# Editing a minibinder against an Acidobacteriota transcriptional repressor

The site on this Acidobacteriota transcriptional repressor posed a mixed chemical problem: a strand edge offered backbone hydrogen bonds, while the leucine-rich surface beside it called for nonpolar cover. An 89-residue minibinder met the edge with its first strand and the leucines largely with its second helix. All structures and binding changes described here were computational predictions, not experimental observations.

Target sequence: MPDAAPASMPSLRAAGMRQTPQREGILRVLKNSDRPLTVEEIWERMPERRSGLPTVYRNLERFVREGWAESIMGPDQVMRFVRCDSRHHHHHLQCDRCGRTAEVDACGLDESLAGLEKLSGFRITRHQLMLFGLCPACRSEAPVPKAGREKDR

Starting binder sequence: QRYRMQFFFELNGHPIFFQPEFNLDANSTLKTLKREFKKAKKSIKKQAKKKRKKYKDKKLKFVILMGAKIFIKFVKLQAKLLLKDYKAQ

Co-folded model of the target and the binder:
């Protein structure tokens, strides 16, 4: 049983996906990162050189559909991916300095977007809410803004 | 400490992207929250106006406007929750 996933990681076999070294590698890279990664970053960090970028991207798309990963449009408008532990999309708080992320509960957003789809006839293929700030560790290193006003940025 | 929010949704290959900023910290008051929300609301409306100018499709322009309104509601909620968490600590 040496290939069993940790208790906190969903089983590929339980989701109907064939368990392969590449799929396990992708999930491990995502699990070991505390920040969102591009397809290229994931590919570079994989322990095995078996597949090109298109195959990595296709597996990531599958993982997003199955709820095992989430795609995030970064502030540079480049797509990145994070591990997801649940069926539902999560919204994230990211540290501006170190890139670490945490989940944020944004109840009601999905329902509002579903209503917009019905009203407009458009399909919303992806959505996300991100909050950006400083984590406690990075906050202790940042200068405190001058009293009162943001124009002192 | 400045907080900012990013809201993204994709329609037929068109990414729609909003990034207002908040300036909140542990000493924020309700007055400060109201002021920062007004600034964020204005920023979202300006971004929506700019994005709507990029497209000719009237339905897409409408969806951008309505997406901005949905996001404004969530910005208000998140700012209130953030301030409540500060006061609870």
């Amino acid at each position: 049983m040496p290939d069993a996933a940790p208790a906190s990681m969903p089983s590929l076999r339980a989701a109907g996906m064939r368990q392969t070294p590449q799929r396990e590698g992708i999930l491990r890279v995502l699990k070991n990162s505390d920040r969102p990664l591009t397809v290229e970053e994931i590919w570079e960090r994989m322990p095995e050189r078996r597949s090109g970028l298109p195959t990595v991207y296709r597996n990531l798309e599958r993982f997003v559909r199955e709820g095992w990963a989430e795609s995030i449009m970064g502030p540079d408008q480049v797509m990145r991916f994070v591990r997801c532990d649940s069926r539902h999309h999560h919204h994230h708080l990211q540290c501006d300095r170190c890139g670490r992320t945490a989940e944020v509960d944004a109840c009601g957003l999905d329902e509002s977007l579903a209503g917009l789809e019905k009203l407009s006839g458009f399909r919303i293929t992806r959505h996300q809410l991100m909050l950006f700030g400083l984590c406690p560790a990075c906050r202790s290193e940042a200068p405190v803004p001058k009293a009162g006003r943001e124009k002192d940025r | 400490q400045r907080y900012r929010m990013q809201f993204f949704f994709e329609l037929n290959g068109h990414p729609i992207f909003f990034q207002p900023e908040f300036n909140l910290d542990a000493n924020s008051t309700l007055k400060t929250l109201k002021r920062e929300f007004k600034k964020a609301k204005k920023s979202i409306k300006k971004q929506a106006k700019k994005k709507r100018k990029k497209y000719k499709d009237k339905k897409l322009k409408f969806v951008i406007l309505m997406g901005a309104k949905i996001f404004i509601k969530f910005v208000k909620l998140q700012a209130k929750l953030l301030l409540k968490d500060y006061k609870a600590q």

Each design was made from the incumbent, the best binder up to that point, beginning with the starting sequence.

1. Two edits fell on the binder's first strand: arginine 4 to leucine and phenylalanine 9 to glutamine. Arg4 had formed a salt bridge with target Asp96 and met target Phe132 through packing and backbone pairing, while Phe9 had rested on target His127. Predicted affinity fell sharply, and the incumbent stayed. No reliable bound arrangement emerged, and neither edit could be blamed alone.

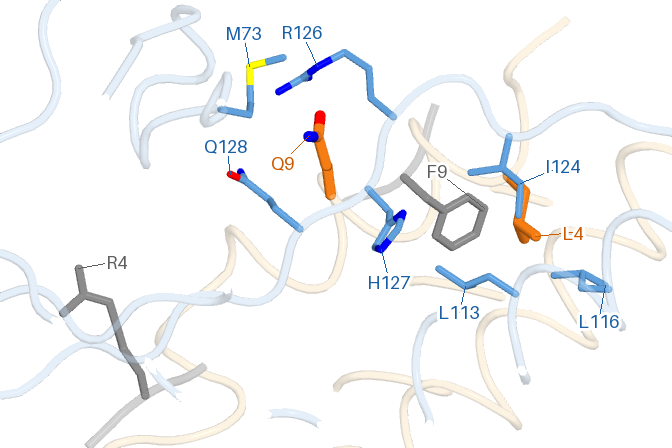
Arginine 4 to leucine and phenylalanine 9 to glutamine, overlaid on the incumbent's pose, with old side chains gray, new ones orange and target residues, including Ile124 and His127, blue. Throughout, dashed lines are the polar contacts of just the one model drawn; the description keeps to bonds found in a majority of the models.

2. This design changed binder glutamine 1 to asparagine and, in the second helix, phenylalanine 71 to glutamine. The old residues had touched target Leu134 and Leu129, respectively. The pair underperformed in silico and was dropped. The binder's placement was uncertain; losing nonpolar cover over Leu129 was one possible cause.

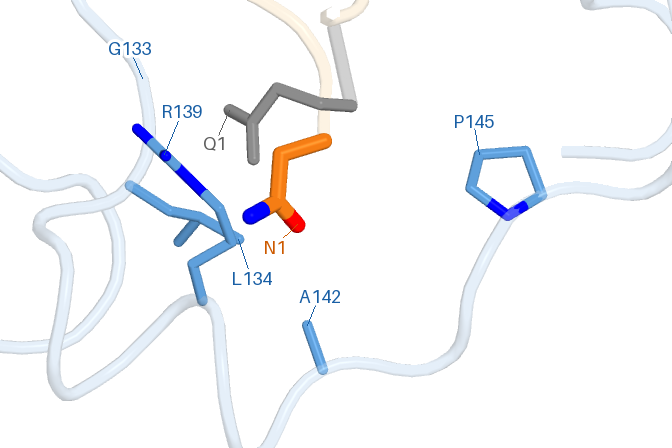
Glutamine 1 to asparagine, overlaid on the incumbent's pose, near target Gly133 and Leu134.

3. A single edit, phenylalanine 9 to serine, replaced the binder ring that lay against target His127. The design was predicted to bind more weakly and was set aside. It yielded no dependable complex, but a small polar side chain may have suited this strand position poorly.

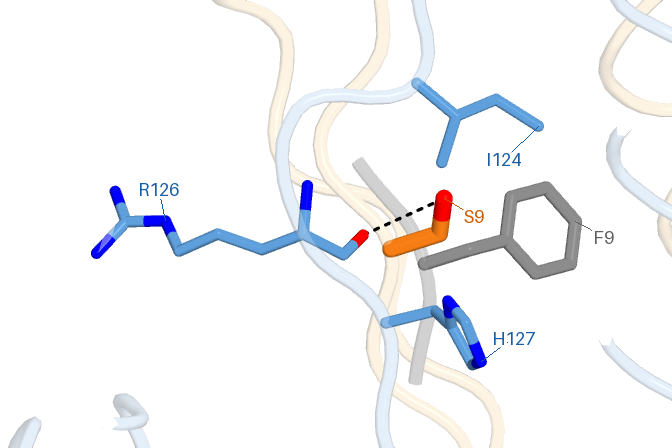
Phenylalanine 9 to serine, with target Ile124, Arg126 and His127.

4. Next came phenylalanine 8 to tryptophan. Binder Phe8 had contacted target Met73, Arg126 and Gln128, also pairing with the backbone of Gln128. Predicted affinity was about level, so the incumbent remained. Trp8 added a hydrogen bond to Gln128 but left Met73, and binder Glu10 lost a backbone hydrogen bond to target Thr125. The gain and losses plausibly cancelled.

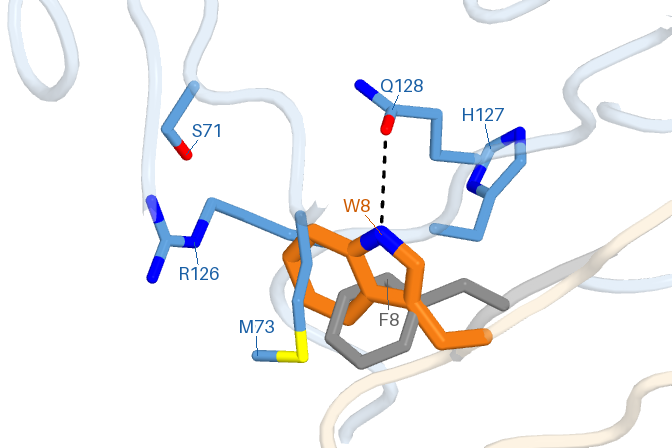
Phenylalanine 8 to tryptophan, among target Met73, Arg126 and Gln128.

5. Arginine 4 to alanine was combined with phenylalanine 8 to glutamine. These binder side chains had reached target Asp96 and Phe132, and target Met73, Arg126 and Gln128, respectively. The predicted effect was negative, and neither edit was kept. Reduced packing along the strand might have contributed, though there was no trustworthy structure to check.

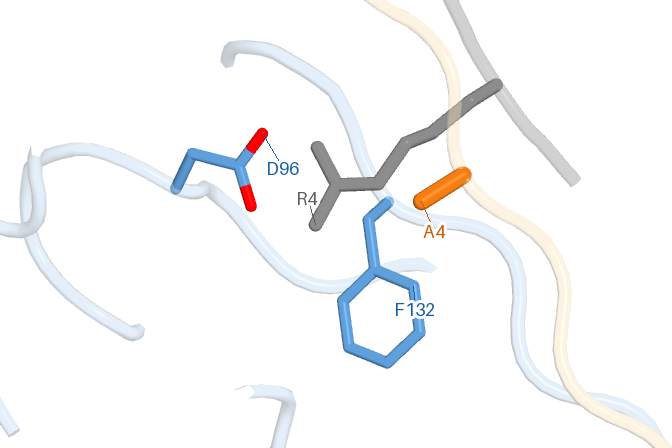
Arginine 4 to alanine, beside target Asp96 and Phe132.

6. The binder's edits were arginine 4 to lysine, at the salt bridge to target Asp96, and lysine 59 to methionine, where the second helix leaned on target Phe122. Predicted affinity fell, leaving the incumbent in place. The binder could not be positioned with confidence, so contacts offered no explanation.

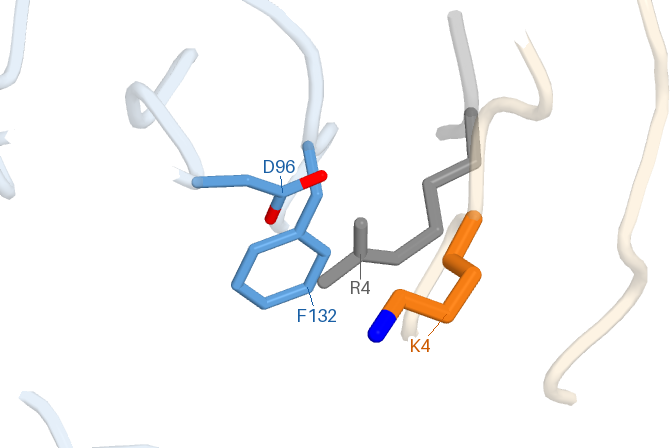
Arginine 4 to lysine, beside target Asp96 and Phe132.

7. Arginine 2 to asparagine accompanied arginine 4 to alanine. Binder Arg2 had only grazed target Phe132 and Gly133, whereas Arg4 had engaged target Asp96 and Phe132. The predicted effect was neutral, and the incumbent stood. Ala4 lost the salt bridge but kept both packing and backbone pairing with Phe132; binder Asn2 brushed Asp96, and binder Gln89 reached target Arg139. The salt bridge appeared dispensable in this combination.

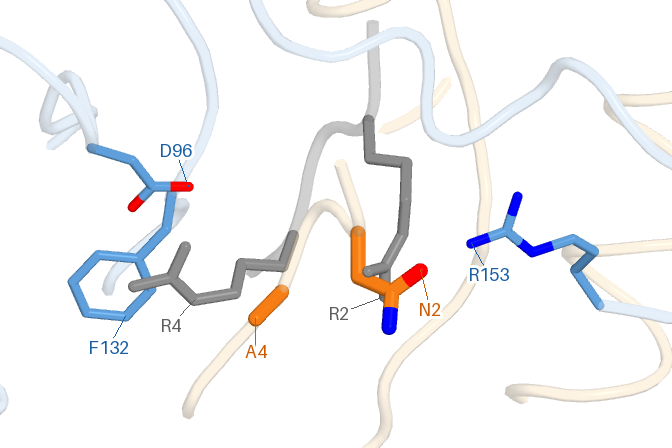
Arginine 4 to alanine and arginine 2 to asparagine, with target Asp96, Phe132 and Arg153.

8. In the binder's second helix, phenylalanine 74 to glutamine replaced a ring that had rested on target Gly108 and Leu109. This design was predicted to bind more tightly and became the incumbent. Gln74 lay against target Ala106 and Leu109 and hydrogen-bonded to the backbone of target Cys107. Binder Leu77 also met Cys107, while binder Tyr3 and Gln78 gained hydrogen bonds to the target backbone at Leu134 and Asp105, respectively. Loops often leave backbone groups exposed, and an amide probably satisfied this one as a phenyl ring could not.

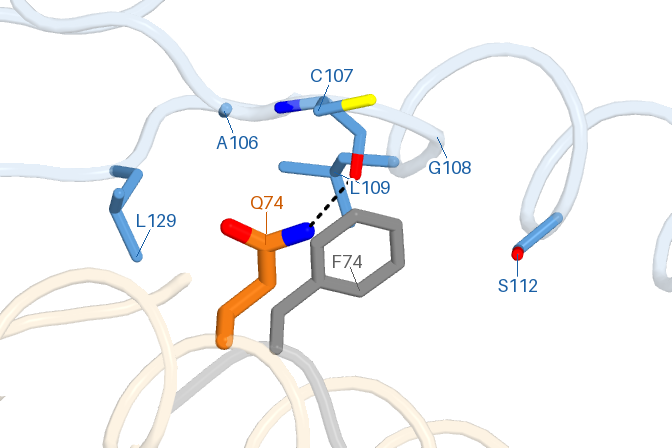
Phenylalanine 74 to glutamine, with target Ala106, Cys107, Gly108 and Leu109.

9. With Gln74 carried forward, the same helix received lysine 59 to serine and isoleucine 70 to leucine. Lys59 had touched target Phe122, and Ile70 target Ser112 and Leu116. Predicted affinity hardly moved, and the edits were left behind. Ser59 still met Phe122, while Leu70 exchanged Leu116 for target Leu109 and Leu113, apparently trading one nonpolar fit for a comparable one.

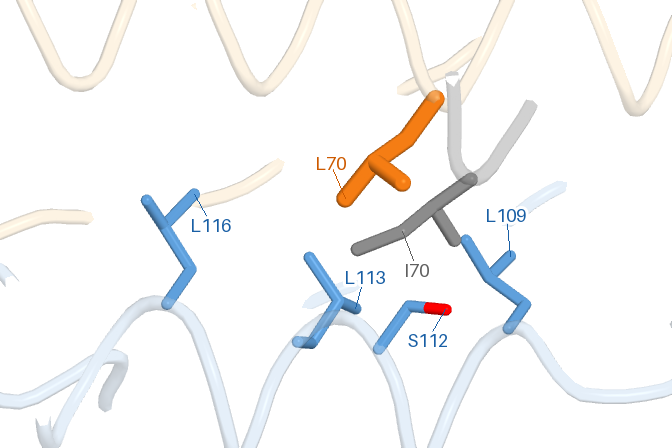
Isoleucine 70 to leucine, facing target Leu109, Ser112, Leu113 and Leu116.

10. Phenylalanine 7 to tryptophan was paired with phenylalanine 62 to leucine. Binder Phe7 had sat among target Leu109, Leu113 and Leu129, and binder Phe62 against target Leu119. The design roughly matched the incumbent in silico and did not replace it. Trp7 kept those leucines and added target Gln128, but Leu62 had no lasting contact and binder Gln74 slipped off Leu109. Extra strand packing may have offset the helix's losses.

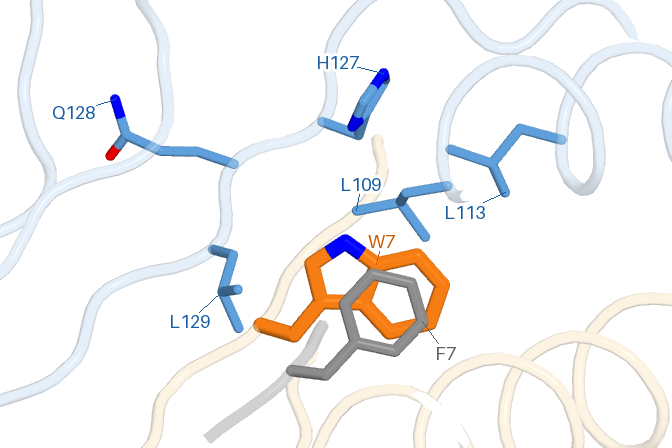
Phenylalanine 7 to tryptophan, among target Leu109, Leu113, Gln128 and Leu129.

11. The binder's first strand took tyrosine 3 to methionine and phenylalanine 9 to tryptophan. Tyr3 had touched target Leu131 and Gly133 and hydrogen-bonded to the backbone of target Leu134; Phe9 had met target His127. Predicted binding was essentially unchanged, so neither edit was retained. Met3 held only Gly133, while Trp9 added target Leu113. Binder Asn12 gained hydrogen bonds to target Arg123, but binder Phe7 lost target Leu109 and Leu113, suggesting that contacts were merely redistributed.

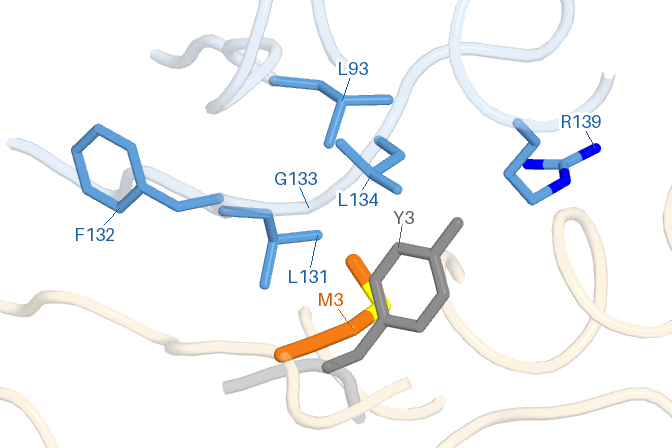
Tyrosine 3 to methionine, near target Leu131, Gly133 and Leu134.

12. Phenylalanine 9 to alanine reduced the binder side chain on target His127 to a methyl group. The predicted effect was negligible, and the incumbent held. Ala9 still touched His127. Binder Asn12 and Lys59 gained hydrogen bonds to the target backbone at Arg123 and Ser120, while binder Phe7 lost target Leu109. Compared with serine in design 3, this suggested that nonpolar character mattered more than size, although the incumbents differed.

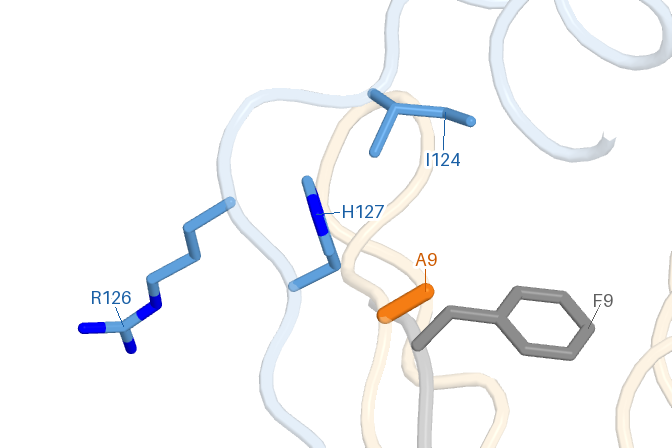
Phenylalanine 9 to alanine, with target Ile124, Arg126 and His127.

13. Tyrosine 3 to tryptophan and leucine 11 to alanine altered opposite ends of the binder's first strand. Tyr3 had engaged target Leu131, Gly133 and Leu134, and Leu11 target Phe122 and Ile124. Predicted affinity rose, making this the incumbent. Trp3 lay on target Phe132 and Gly133, and Ala11 only skimmed the surface. Binder Asn12 gained hydrogen bonds to the backbone of target Arg123, though binder Glu10 lost some contact with target Thr125 and Arg126. A broader ring, closer backbone pairing beside the small alanine, or both might have helped.

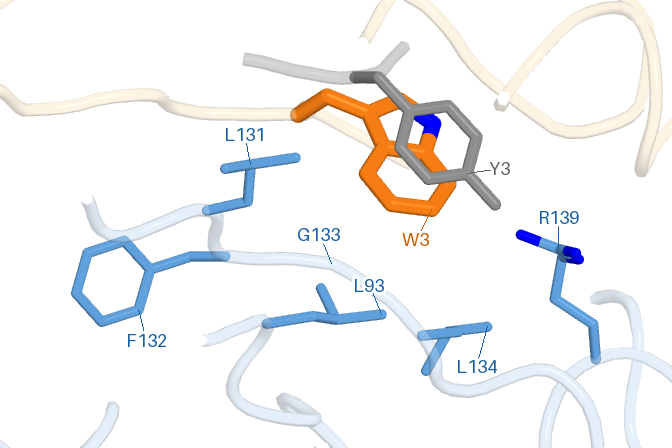
Tyrosine 3 to tryptophan, near target Leu131, Phe132, Gly133 and Arg139.

14. Asparagine 12 to aspartate placed a charge on a binder loop residue that had touched target Phe122 and hydrogen-bonded to the backbone of target Arg123. The design was predicted to bind about as well and was not adopted. Asp12 preserved those contacts, which seemed to depend little on the side-chain amide.

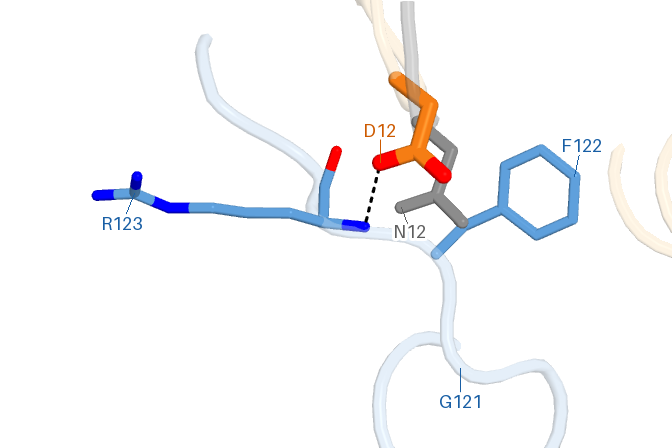
Asparagine 12 to aspartate, beside target Gly121, Phe122 and Arg123.

15. Threonine 32 to aspartate, in the binder's first helix, came with leucine 82 to isoleucine, in its second. Thr32 had made no persistent target contact, and Leu82 had just brushed target Arg139. The design outperformed the incumbent in silico and replaced it. Asp32 stayed off the interface, while Ile82 settled on target Leu131. Binder Trp3 gained Leu131 and Arg139, and binder Gln1 hydrogen-bonded to target Asp96; losses included binder Glu10's salt bridge to target Arg126. Better packing around Leu131 was a plausible cause, but neither edit was tested alone.

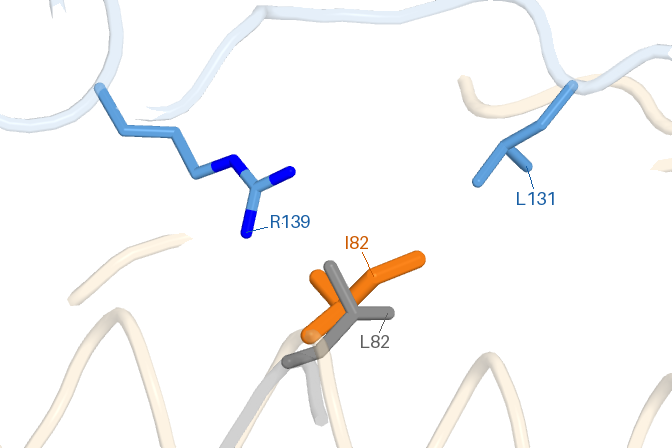
Leucine 82 to isoleucine, with target Leu131 and Arg139.

16. Tyrosine 55 to arginine changed a binder loop residue that had no stable contact with the target. Predicted affinity stayed about the same, and the incumbent was retained. Arg55 also found no partner on the target, which probably explained the indifference.

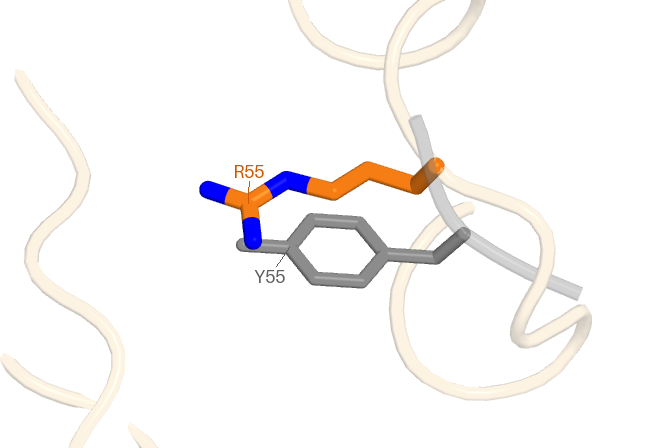
Tyrosine 55 to arginine, with no target residue near enough to be drawn.

Design 15 was the best overall, with a confidently modelled interface and far stronger predicted binding than the start. It carried tyrosine 3 to tryptophan, leucine 11 to alanine, threonine 32 to aspartate, phenylalanine 74 to glutamine and leucine 82 to isoleucine.

Final binder sequence: QRWRMQFFFEANGHPIFFQPEFNLDANSTLKDLKREFKKAKKSIKKQAKKKRKKYKDKKLKFVILMGAKIFIKQVKLQAKLILKDYKAQ

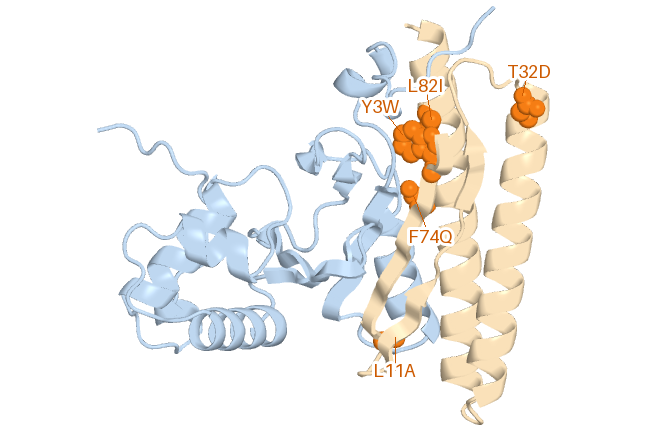
The final complex, with the target pale blue, the binder pale orange and side chains that differ from the start as orange spheres.

The predictions favored a binder that paired its backbone with the target's from Arg123 to Phe132, through binder positions 4, 6, 8, 10 and 12. Alongside, nonpolar binder residues Met5, Phe7, Met66, Ile70 and Phe71 covered the target's leucines, and binder Leu60 and Val63 covered target Phe122. The clearest single preference was for glutamine at binder position 74, hydrogen-bonding to the target loop at Cys107. Binder Trp3 and Ile82 around target Leu131, and a small residue at binder position 11, were favored only within paired edits.

Binder position 8 accepted either aromatic residue tried, and position 9 accepted nonpolar side chains both small and large. The predictions argued against polar residues at position 9 and, less certainly because other edits came with them, against glutamine in place of the binder's rings at 8 and 71.